# Nanobody substitutions against a MarR family transcriptional regulator

The target, a MarR family transcriptional regulator: MTIYIQRIYDDTQIEGIRILVDRVWPRGISKDKANLDYWLKDIAPTSHLRKWFNHDPQLYAAFTEKYKKELRENEQQRQAFDELKSIIKQSNQDIVLLFGSKDKDHNQAVVLQNSFY

The starting nanobody, numbered sequentially: QVQLVETGGGLVQPGGSLRLSCTASGFDLENARNNWVRQAPGKGLEWLSSIAAIGASTTYADSVKGRFTISRDNAKNTLYLQMNSLQPDDTAVYFCARGPAPGNIGALVYWGQGTQVTVSS

Backbone model:
């Protein structure tokens, strides 16, 4: 079982359990074509943290630590993270964490993927 | 807390119709794939149908395709299964369940208690 990350705008879909980890629905994505198993919107960084990070790669190390703290301390984010853990533990299929950001290396899906390795 | 409750079961004649409902509390049904599963007397679990998270994409087991229709009302946080052309071998306890599908019943995390459907003359 492998945990992939993939931008939801990519032309091809990786096979597996499809989980969107953005707080807000990606602009321009058809809900029917997304074919999601889960939209774990509460797992995403808070709007405050996302605004502070503002896609700045120089802030990514600090963003990672702040986001991990949110996942431990914010009840809604912790419950969503616990659900992701349960999906991964109970599934014998590959997992695909979907995100909207253009920066494939500095986003919340990478932080989540790394939590399981 | 997190709860799924099925209703709408009962006794129906062969060829009849029945609509099952599954109301969720403690979470939004829309944010995950939802499924109908049944267990006939003395048999294992049989996955029947699913509806994708957020959208309206549906899938069906061959045994019920064309006779059963899954749907979701997000405002009522309720999942439905419309069952038409019912036959005696459709007699089972019907469950709604949250999780990925098809062929992954073991990965379904939350289950209702089930509702009995009996198809008999």
């Amino acid at each position: 079982m492998t945990i992939y990350i993939q931008r939801i705008y990519d032309d091809t879909q990786i096979e597996g359990i499809r989980i969107l980890v953005d707080r807000v629905w990606p602009r321009g994505i058809s809900k029917d074509k997304a074919n999601l198993d889960y939209w774990l919107k509460d797992i995403a960084p808070t709007s405050h943290l996302r605004k502070w990070f503002n896609h700045d790669p120089q802030l990514y190390a600090a963003f990672t630590e702040k986001y991990k703290k949110e996942l431990r301390e914010n009840e809604q984010q912790r419950q969503a993270f616990d659900e992701l853990k349960s999906i991964i533990k109970q599934s014998n299929q590959d997992i695909v964490l979907l995100f909207g950001s253009k920066d494939k290396d500095h986003n919340q899906a990478v932080v989540l993927q790394n939590s399981f390795y | 807390q997190v709860q799924l409750v099925e209703t709408g079961g009962g006794l129906v004649q062969p060829g009849g119709s029945l609509r099952l409902s599954c109301t969720a509390s403690g979470f939004d049904l829309e944010n995950a794939r939802n499924n109908w599963v049944r267990q006939a007397p003395g048999k294992g679990l049989e996955w029947l149908s699913s509806i994708a998270a957020i959208g309206a994409s549906t899938t069906y087991a061959d045994s019920v395709k064309g006779r059963f229709t899954i749907s979701r009302d997000n405002a009522k946080n309720t999942l439905y299964l419309q069952m038409n052309s019912l036959q005696p071998d459709d007699t089972a306890v019907y469950f709604c369940a949250r999780g990925p599908a098809p062929g992954n019943i073991g990965a379904l995390v939350y289950w209702g208690q089930g509702t009995q459907v009996t198809v008999s003359s």

All structures and binding outcomes here are computed rather than measured.

## Lysine in place of Ala53, isoleucine in place of Asn104

True or false: these substitutions strengthen predicted binding. False; it gets far weaker, and the starting design stays.

In CDR2, Ala53 rests against the target's Leu36, Asp37 and Tyr38, with a backbone hydrogen bond to Leu36. In CDR3, Asn104 hydrogen-bonds to target Gln93. The variant cannot be placed reliably on the target. Lysine may crowd the alanine's site, but neither substitution can be blamed alone.

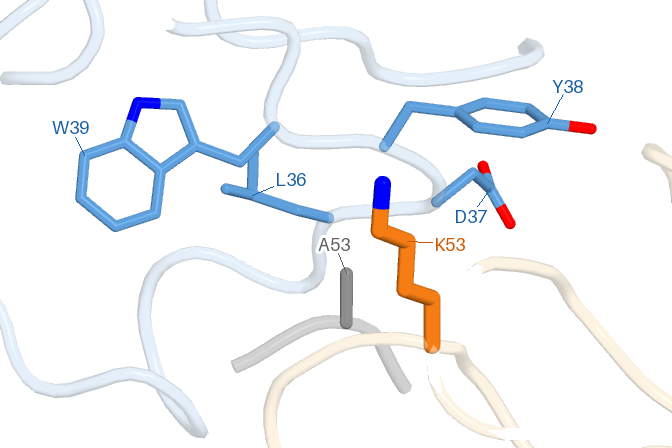
Lysine (orange) in place of Ala53 (gray), with target Leu36, Asp37, Tyr38 and Trp39 in blue. Only one of the repeated predictions is pictured each time, with dashes for its possible hydrogen bonds; some don't hold up in repeat predictions, and the text doesn't count them.

## Arginine in place of Ala56

True or false: the Arg56 variant is predicted to bind less tightly than the starting design. False; the two are roughly equal, and alanine stays.

Arginine keeps this CDR2 position's backbone hydrogen bond to target Asp32 and adds a salt bridge to it. Immobilizing a long, well-hydrated side chain may cost as much as the bridge provides.

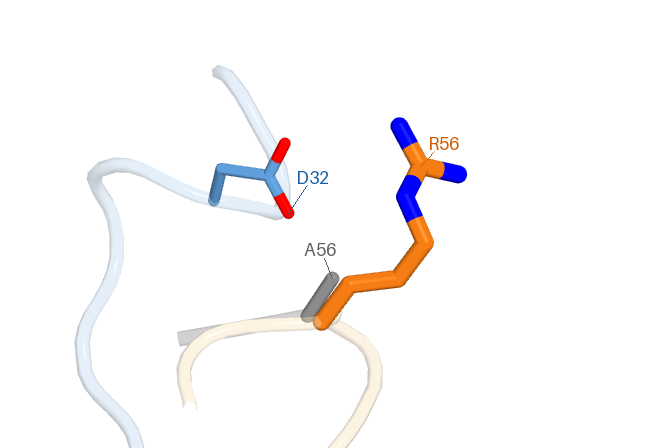
Arginine in place of Ala56, with target Asp32.

## Aspartate in place of Ala107

What would you anticipate from aspartate at this CDR3 position? A predicted improvement, which is carried forward.

Alanine only grazes the target's Gln90 and Ser91. Aspartate hydrogen-bonds to target Gln93 and the backbone of Asn92, suggesting that its carboxylate suits the donors in this polar loop. Target Asp37 also trades contact with binder Ala53 for Pro100.

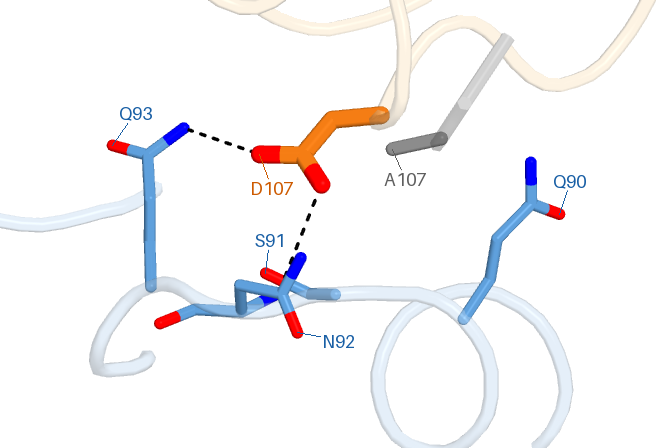
Aspartate in place of Ala107, with target Gln90 through Gln93.

## Serine in place of Ala52

Does the Ser52 variant show higher predicted affinity than the best design so far? No, it is comparable, and alanine stays.

In CDR2, Ala52 brushes the target's Asn35 and Leu36. Serine sits more snugly against Asn35, but its hydroxyl gains no hydrogen bond to the target, which may explain the lack of benefit.

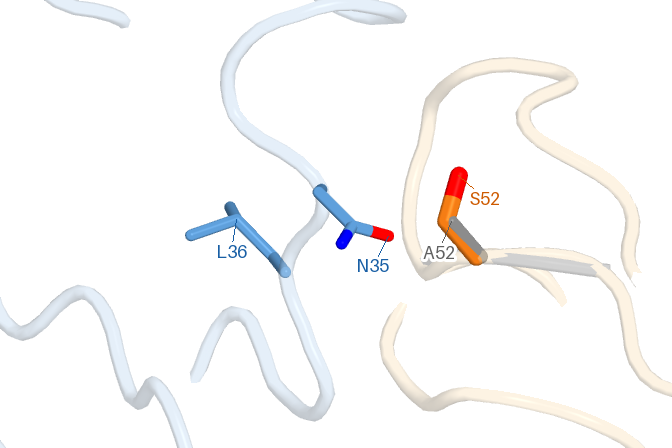
Serine in place of Ala52, with target Asn35 and Leu36.

## Methionine in place of Ile54, leucine in place of Val109

True or false: this pair would cost the binder some predicted binding. False; it gains, and both substitutions are kept.

In CDR2, methionine lies against the target's Trp25, Lys31 and Trp39, as isoleucine does. In CDR3, valine skims target Tyr38 and Gln90, whereas the longer leucine settles against Ser86, Ile87 and Gln90 on a helix. Either hydrophobic side chain could fit better, and this step does not separate them.

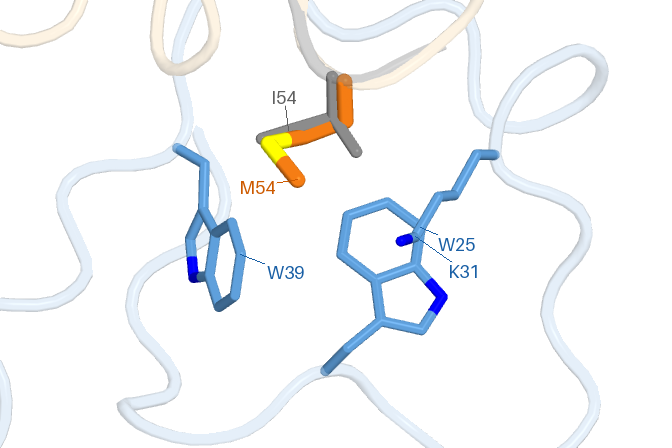
Methionine in place of Ile54, with target Trp25, Lys31 and Trp39.

## Tyrosine in place of Arg98, asparagine in place of Tyr110

True or false: these CDR3 substitutions strengthen modelled binding. False; it weakens, and neither is kept.

Tyr98 preserves arginine's contact with target Tyr38 but loses the salt bridge to Glu83. Tyr110 lightly touches that glutamate, while Asn110 finds no consistent partner. The binder's Pro100 and Leu109 also lose contact with target Asp37 and Ser86, respectively. Either substitution could be responsible.

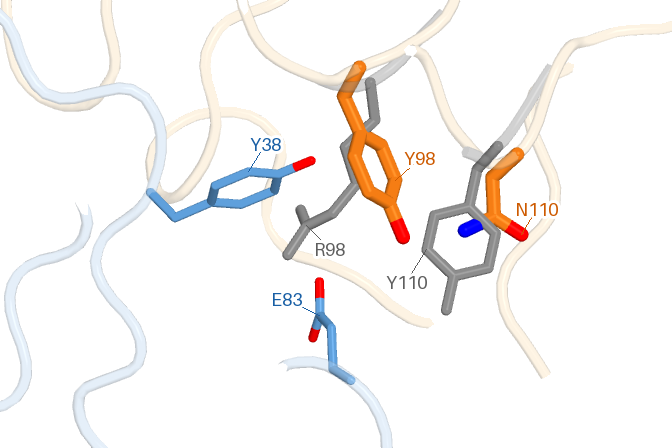
Tyrosine in place of Arg98 and asparagine in place of Tyr110, with target Tyr38 and Glu83.

## Isoleucine in place of Arg98

True or false: the Ile98 variant is expected to bind less tightly than the best design so far. False; it is predicted to bind more tightly and is carried forward.

Isoleucine gives up the salt bridge to target Glu83 and only grazes Tyr38. The backbone of binder Leu108 gains a hydrogen bond to target Gln90, although binder Ala53 and Leu109 lose some packing. The direct contacts do not explain the gain; isoleucine may instead help shape CDR3.

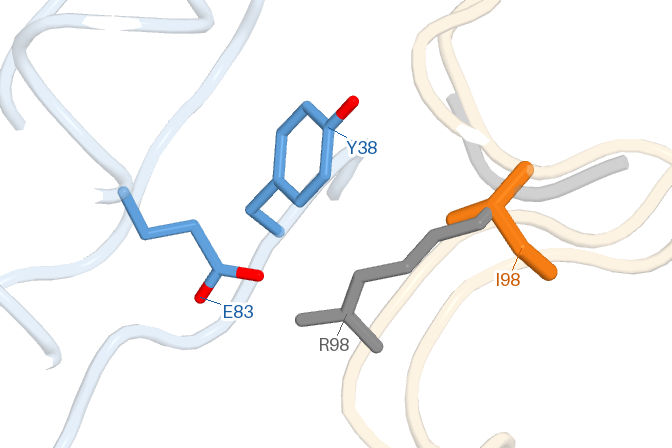
Isoleucine in place of Arg98, with target Tyr38 and Glu83.

## Glutamine in place of Asp107

If you tried glutamine here, what outcome would you expect? A large decline in predicted binding, so aspartate stays.

Asp107 now nestles against the target's Ser91 and Asn92 and hydrogen-bonds to Asn92 and Gln93. Glutamine retains only the Ser91 contact, and the backbones of binder Gly106 and Leu108 lose their bonds to target Gln90. A longer, neutral side chain apparently cannot sustain this network.

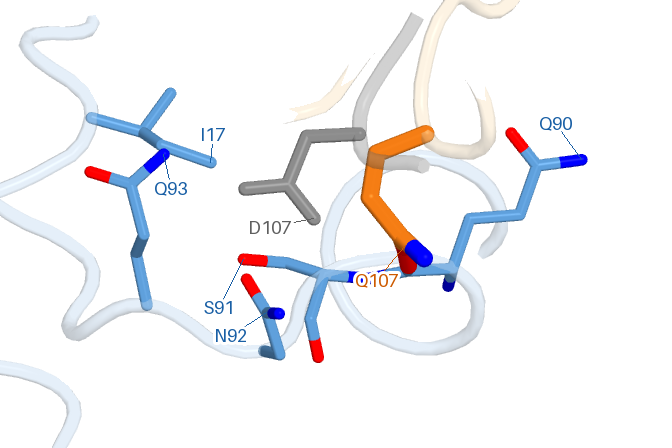
Glutamine in place of Asp107, with target Ile17 and Gln90 through Gln93.

## Phenylalanine in place of Met54

Does the Phe54 variant show enhanced computed affinity? No, it is diminished, and methionine stays.

Both residues meet the target's Trp25, Lys31 and Trp39. Nearby, binder Ala53 regains contact with target Tyr38, but binder Ser57 loses a backbone hydrogen bond to target Asp32. A rigid ring may fit this patch less comfortably than a flexible chain.

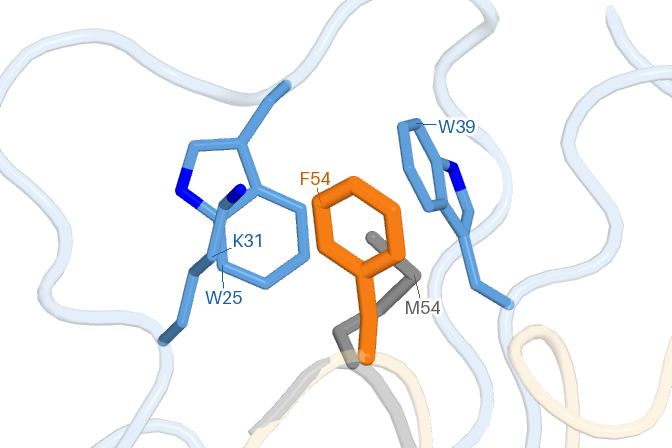
Phenylalanine in place of Met54, with target Trp25, Lys31 and Trp39.

## Leucine in place of Ile98

True or false: leucine here would cost some modelled binding. True, predicted binding falls, and isoleucine stays.

Both isomers scarcely reach target Tyr38. The binder gains contacts from Phe27 to target Glu83 and from Leu109 to target Ile87 and Gln90, while its Pro100 leaves target Asp37. These shifts do not readily explain the decline.

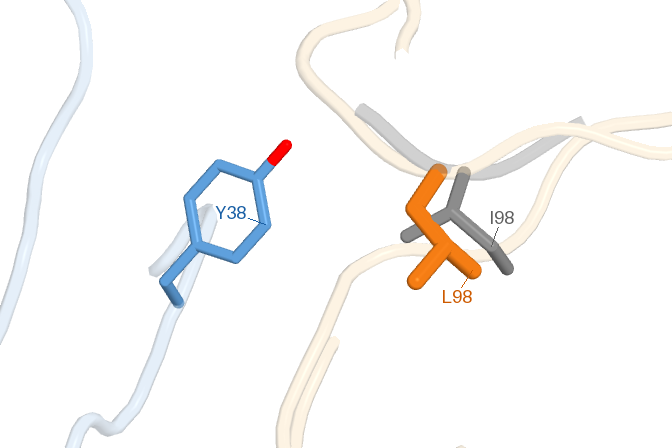
Leucine in place of Ile98, with target Tyr38.

## Aspartate in place of Ala53

True or false: aspartate at this CDR2 position strengthens predicted binding. False; it becomes much weaker, and alanine stays.

Aspartate contacts target Lys31 and hydrogen-bonds to the backbones of Asn35 and Leu36, but alanine's backbone pairing with Leu36 disappears. Binder Met54 leaves target Trp25, and binder Ala56 and Ser57 lose their bonds to target Asp32. The larger, charged residue seems to dislodge CDR2.

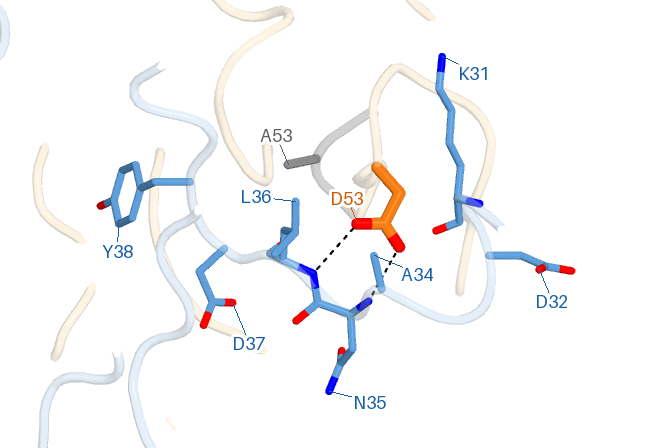
Aspartate in place of Ala53, with target residues including Lys31, Asp32, Asn35 and Leu36.

## Aspartate in place of Gly55, alanine in place of Asp107

True or false: this variant is modelled to bind less tightly than the best design so far. True, the predicted drop is large, and the variant is set aside.

In CDR2, Gly55 brushes target Lys31 and Asp32, whereas Asp55 makes no lasting contact, and binder Ala56 and Ser57 lose their bonds to Asp32. Ala107 cannot reproduce aspartate's hydrogen bonds to target Asn92 and Gln93. Both binder loops suffer, so both substitutions may contribute.

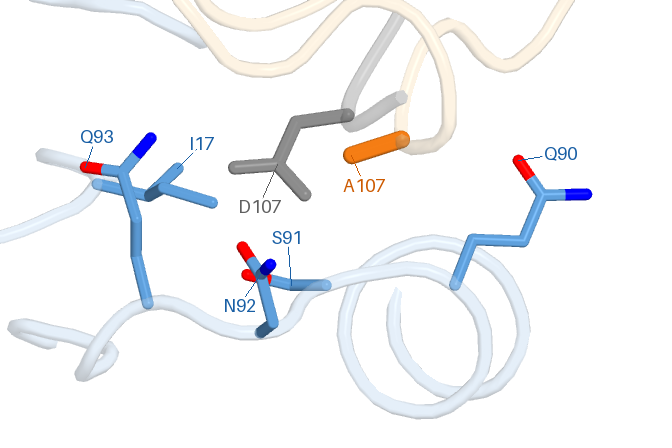
Alanine in place of Asp107, with target Ile17 and Gln90 through Gln93.

## Arginine in place of Asn104, glycine in place of Asp107

What would you anticipate from this CDR3 pair? A steep predicted decline, so neither is kept.

Asn104 only skims target Asn92, while arginine lies against target Gln93 and hydrogen-bonds to it. Glycine, however, removes the Asp107 network, and binder Gly106 and Leu108 lose their bonds to target Gln90. Losing aspartate is the likelier cause, given the step with glutamine alone.

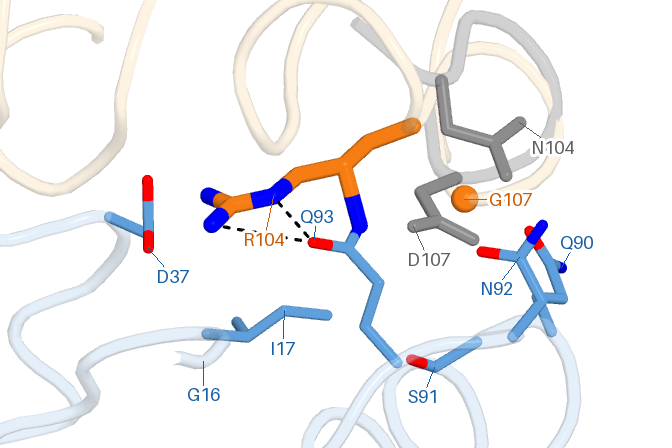
Arginine in place of Asn104 and glycine in place of Asp107, with target residues including Gln90 through Gln93.

## Arginine in place of Ala101

Does the Arg101 variant have greater predicted affinity than the best design so far? No, it is lower, and alanine stays.

This CDR3 alanine grazes target Asp37. Arginine also reaches target Asn35 and Gln93, but all three contacts are faint and no salt bridge forms. Binder Asp107 loses its packing against target Ser91, so the added bulk may disturb the loop.

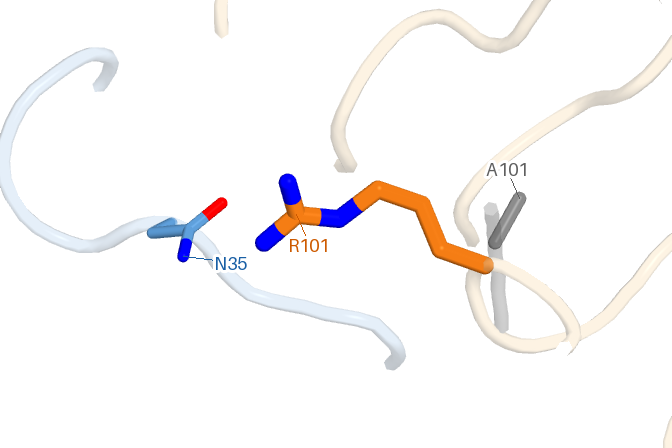
Arginine in place of Ala101, with target Asn35.

## Glycine in place of Ser57, glutamate in place of Gly99

True or false: these substitutions would sacrifice some computed binding. True, the predicted loss is large, and both are dropped.

Beforehand, the backbone of Ser57 in CDR2 bonds to target Asp32, and Gly99 in CDR3 just reaches target Tyr38. Afterward, no dependable arrangement of the complex emerges. Glycine might loosen CDR2 or glutamate might lack room, but the cause is unresolved.

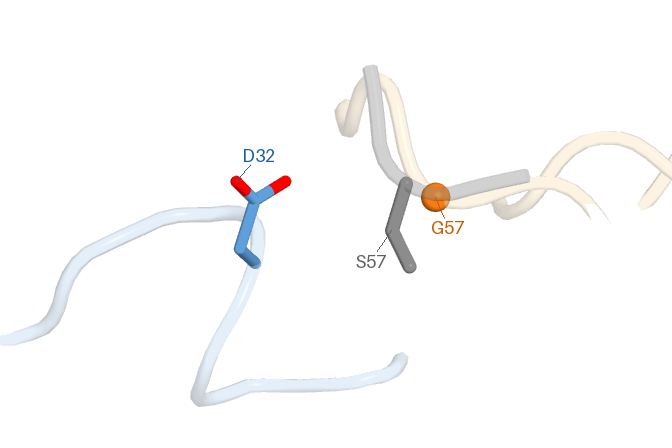
Glycine in place of Ser57, with target Asp32.

## Lysine in place of Arg33, tyrosine in place of Ile98

True or false: this pair strengthens computed binding. False; it gets far weaker, and neither is adopted.

In CDR1, Arg33 hydrogen-bonds to target Asn35 and forms both a salt bridge and a backbone bond with Asp37. Lysine keeps only the backbone bond, and several CDR2 contacts vanish. Tyr98 gains packing against target Tyr38 and Glu83 and a hydrogen bond to the latter. The losses suggest that arginine's forked guanidinium group matters, though tyrosine may share the blame.

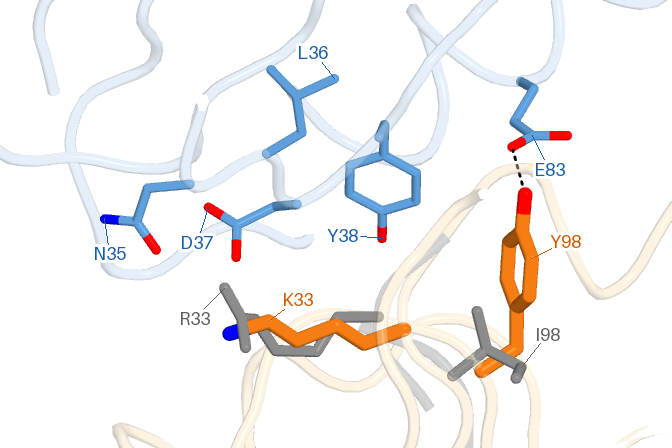
Lysine in place of Arg33 and tyrosine in place of Ile98, with target Asn35 through Tyr38 and Glu83.

## Histidine in place of Ser57

True or false: the His57 variant is expected to bind less tightly than the best design so far. False; predicted binding is about equal, and serine stays.

Histidine loses serine's backbone bond to target Asp32, only brushing that residue and Asn35. New contacts from binder Arg33 and Ala52 to target Asn35 may compensate.

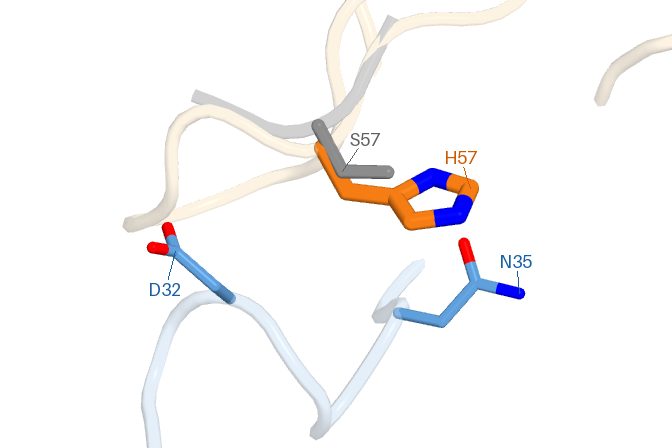
Histidine in place of Ser57, with target Asp32 and Asn35.

## What the predictions favor

The best design overall: QVQLVETGGGLVQPGGSLRLSCTASGFDLENARNNWVRQAPGKGLEWLSSIAAMGASTTYADSVKGRFTISRDNAKNTLYLQMNSLQPDDTAVYFCAIGPAPGNIGDLLYWGQGTQVTVSS

It carries Met54, Ile98, Asp107 and Leu109, has a confidently modelled interface, and is predicted to bind far better than the starting nanobody.

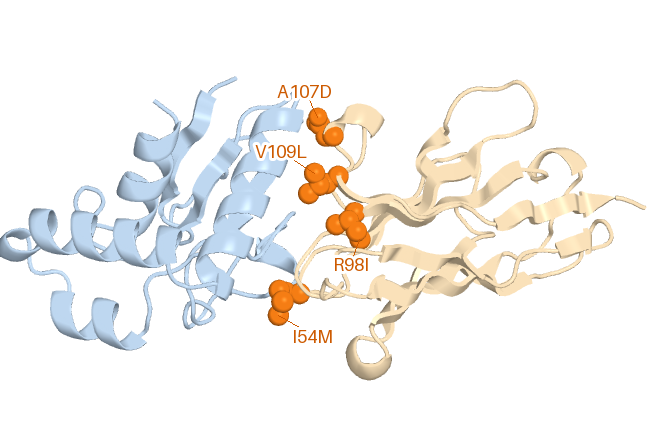
The final complex, with the target pale blue, the binder pale orange and the substituted side chains as orange spheres.

The predictions favor a binder that pairs its backbone with the target's Leu36, Asp37 and Trp39 through Ala53, Arg33 and Asn31, respectively. Position 53 appears to need a small residue, while arginine at 33 supplies bonds to target Asn35 and Asp37. At 54, flexible, hydrophobic methionine seems to suit the target's two tryptophans better than phenylalanine does.

In CDR3, the predictions favor a short carboxylate at 107 to engage target Asn92 and Gln93, flanked by backbone bonds to target Gln90. Isoleucine is preferred to arginine or leucine at 98 despite little direct contact, and leucine at 109 is supported only together with Met54. The predictions argue against replacing Asp107, enlarging Ala53 or putting arginine at 101, and against assuming that an extra salt bridge will improve predicted binding.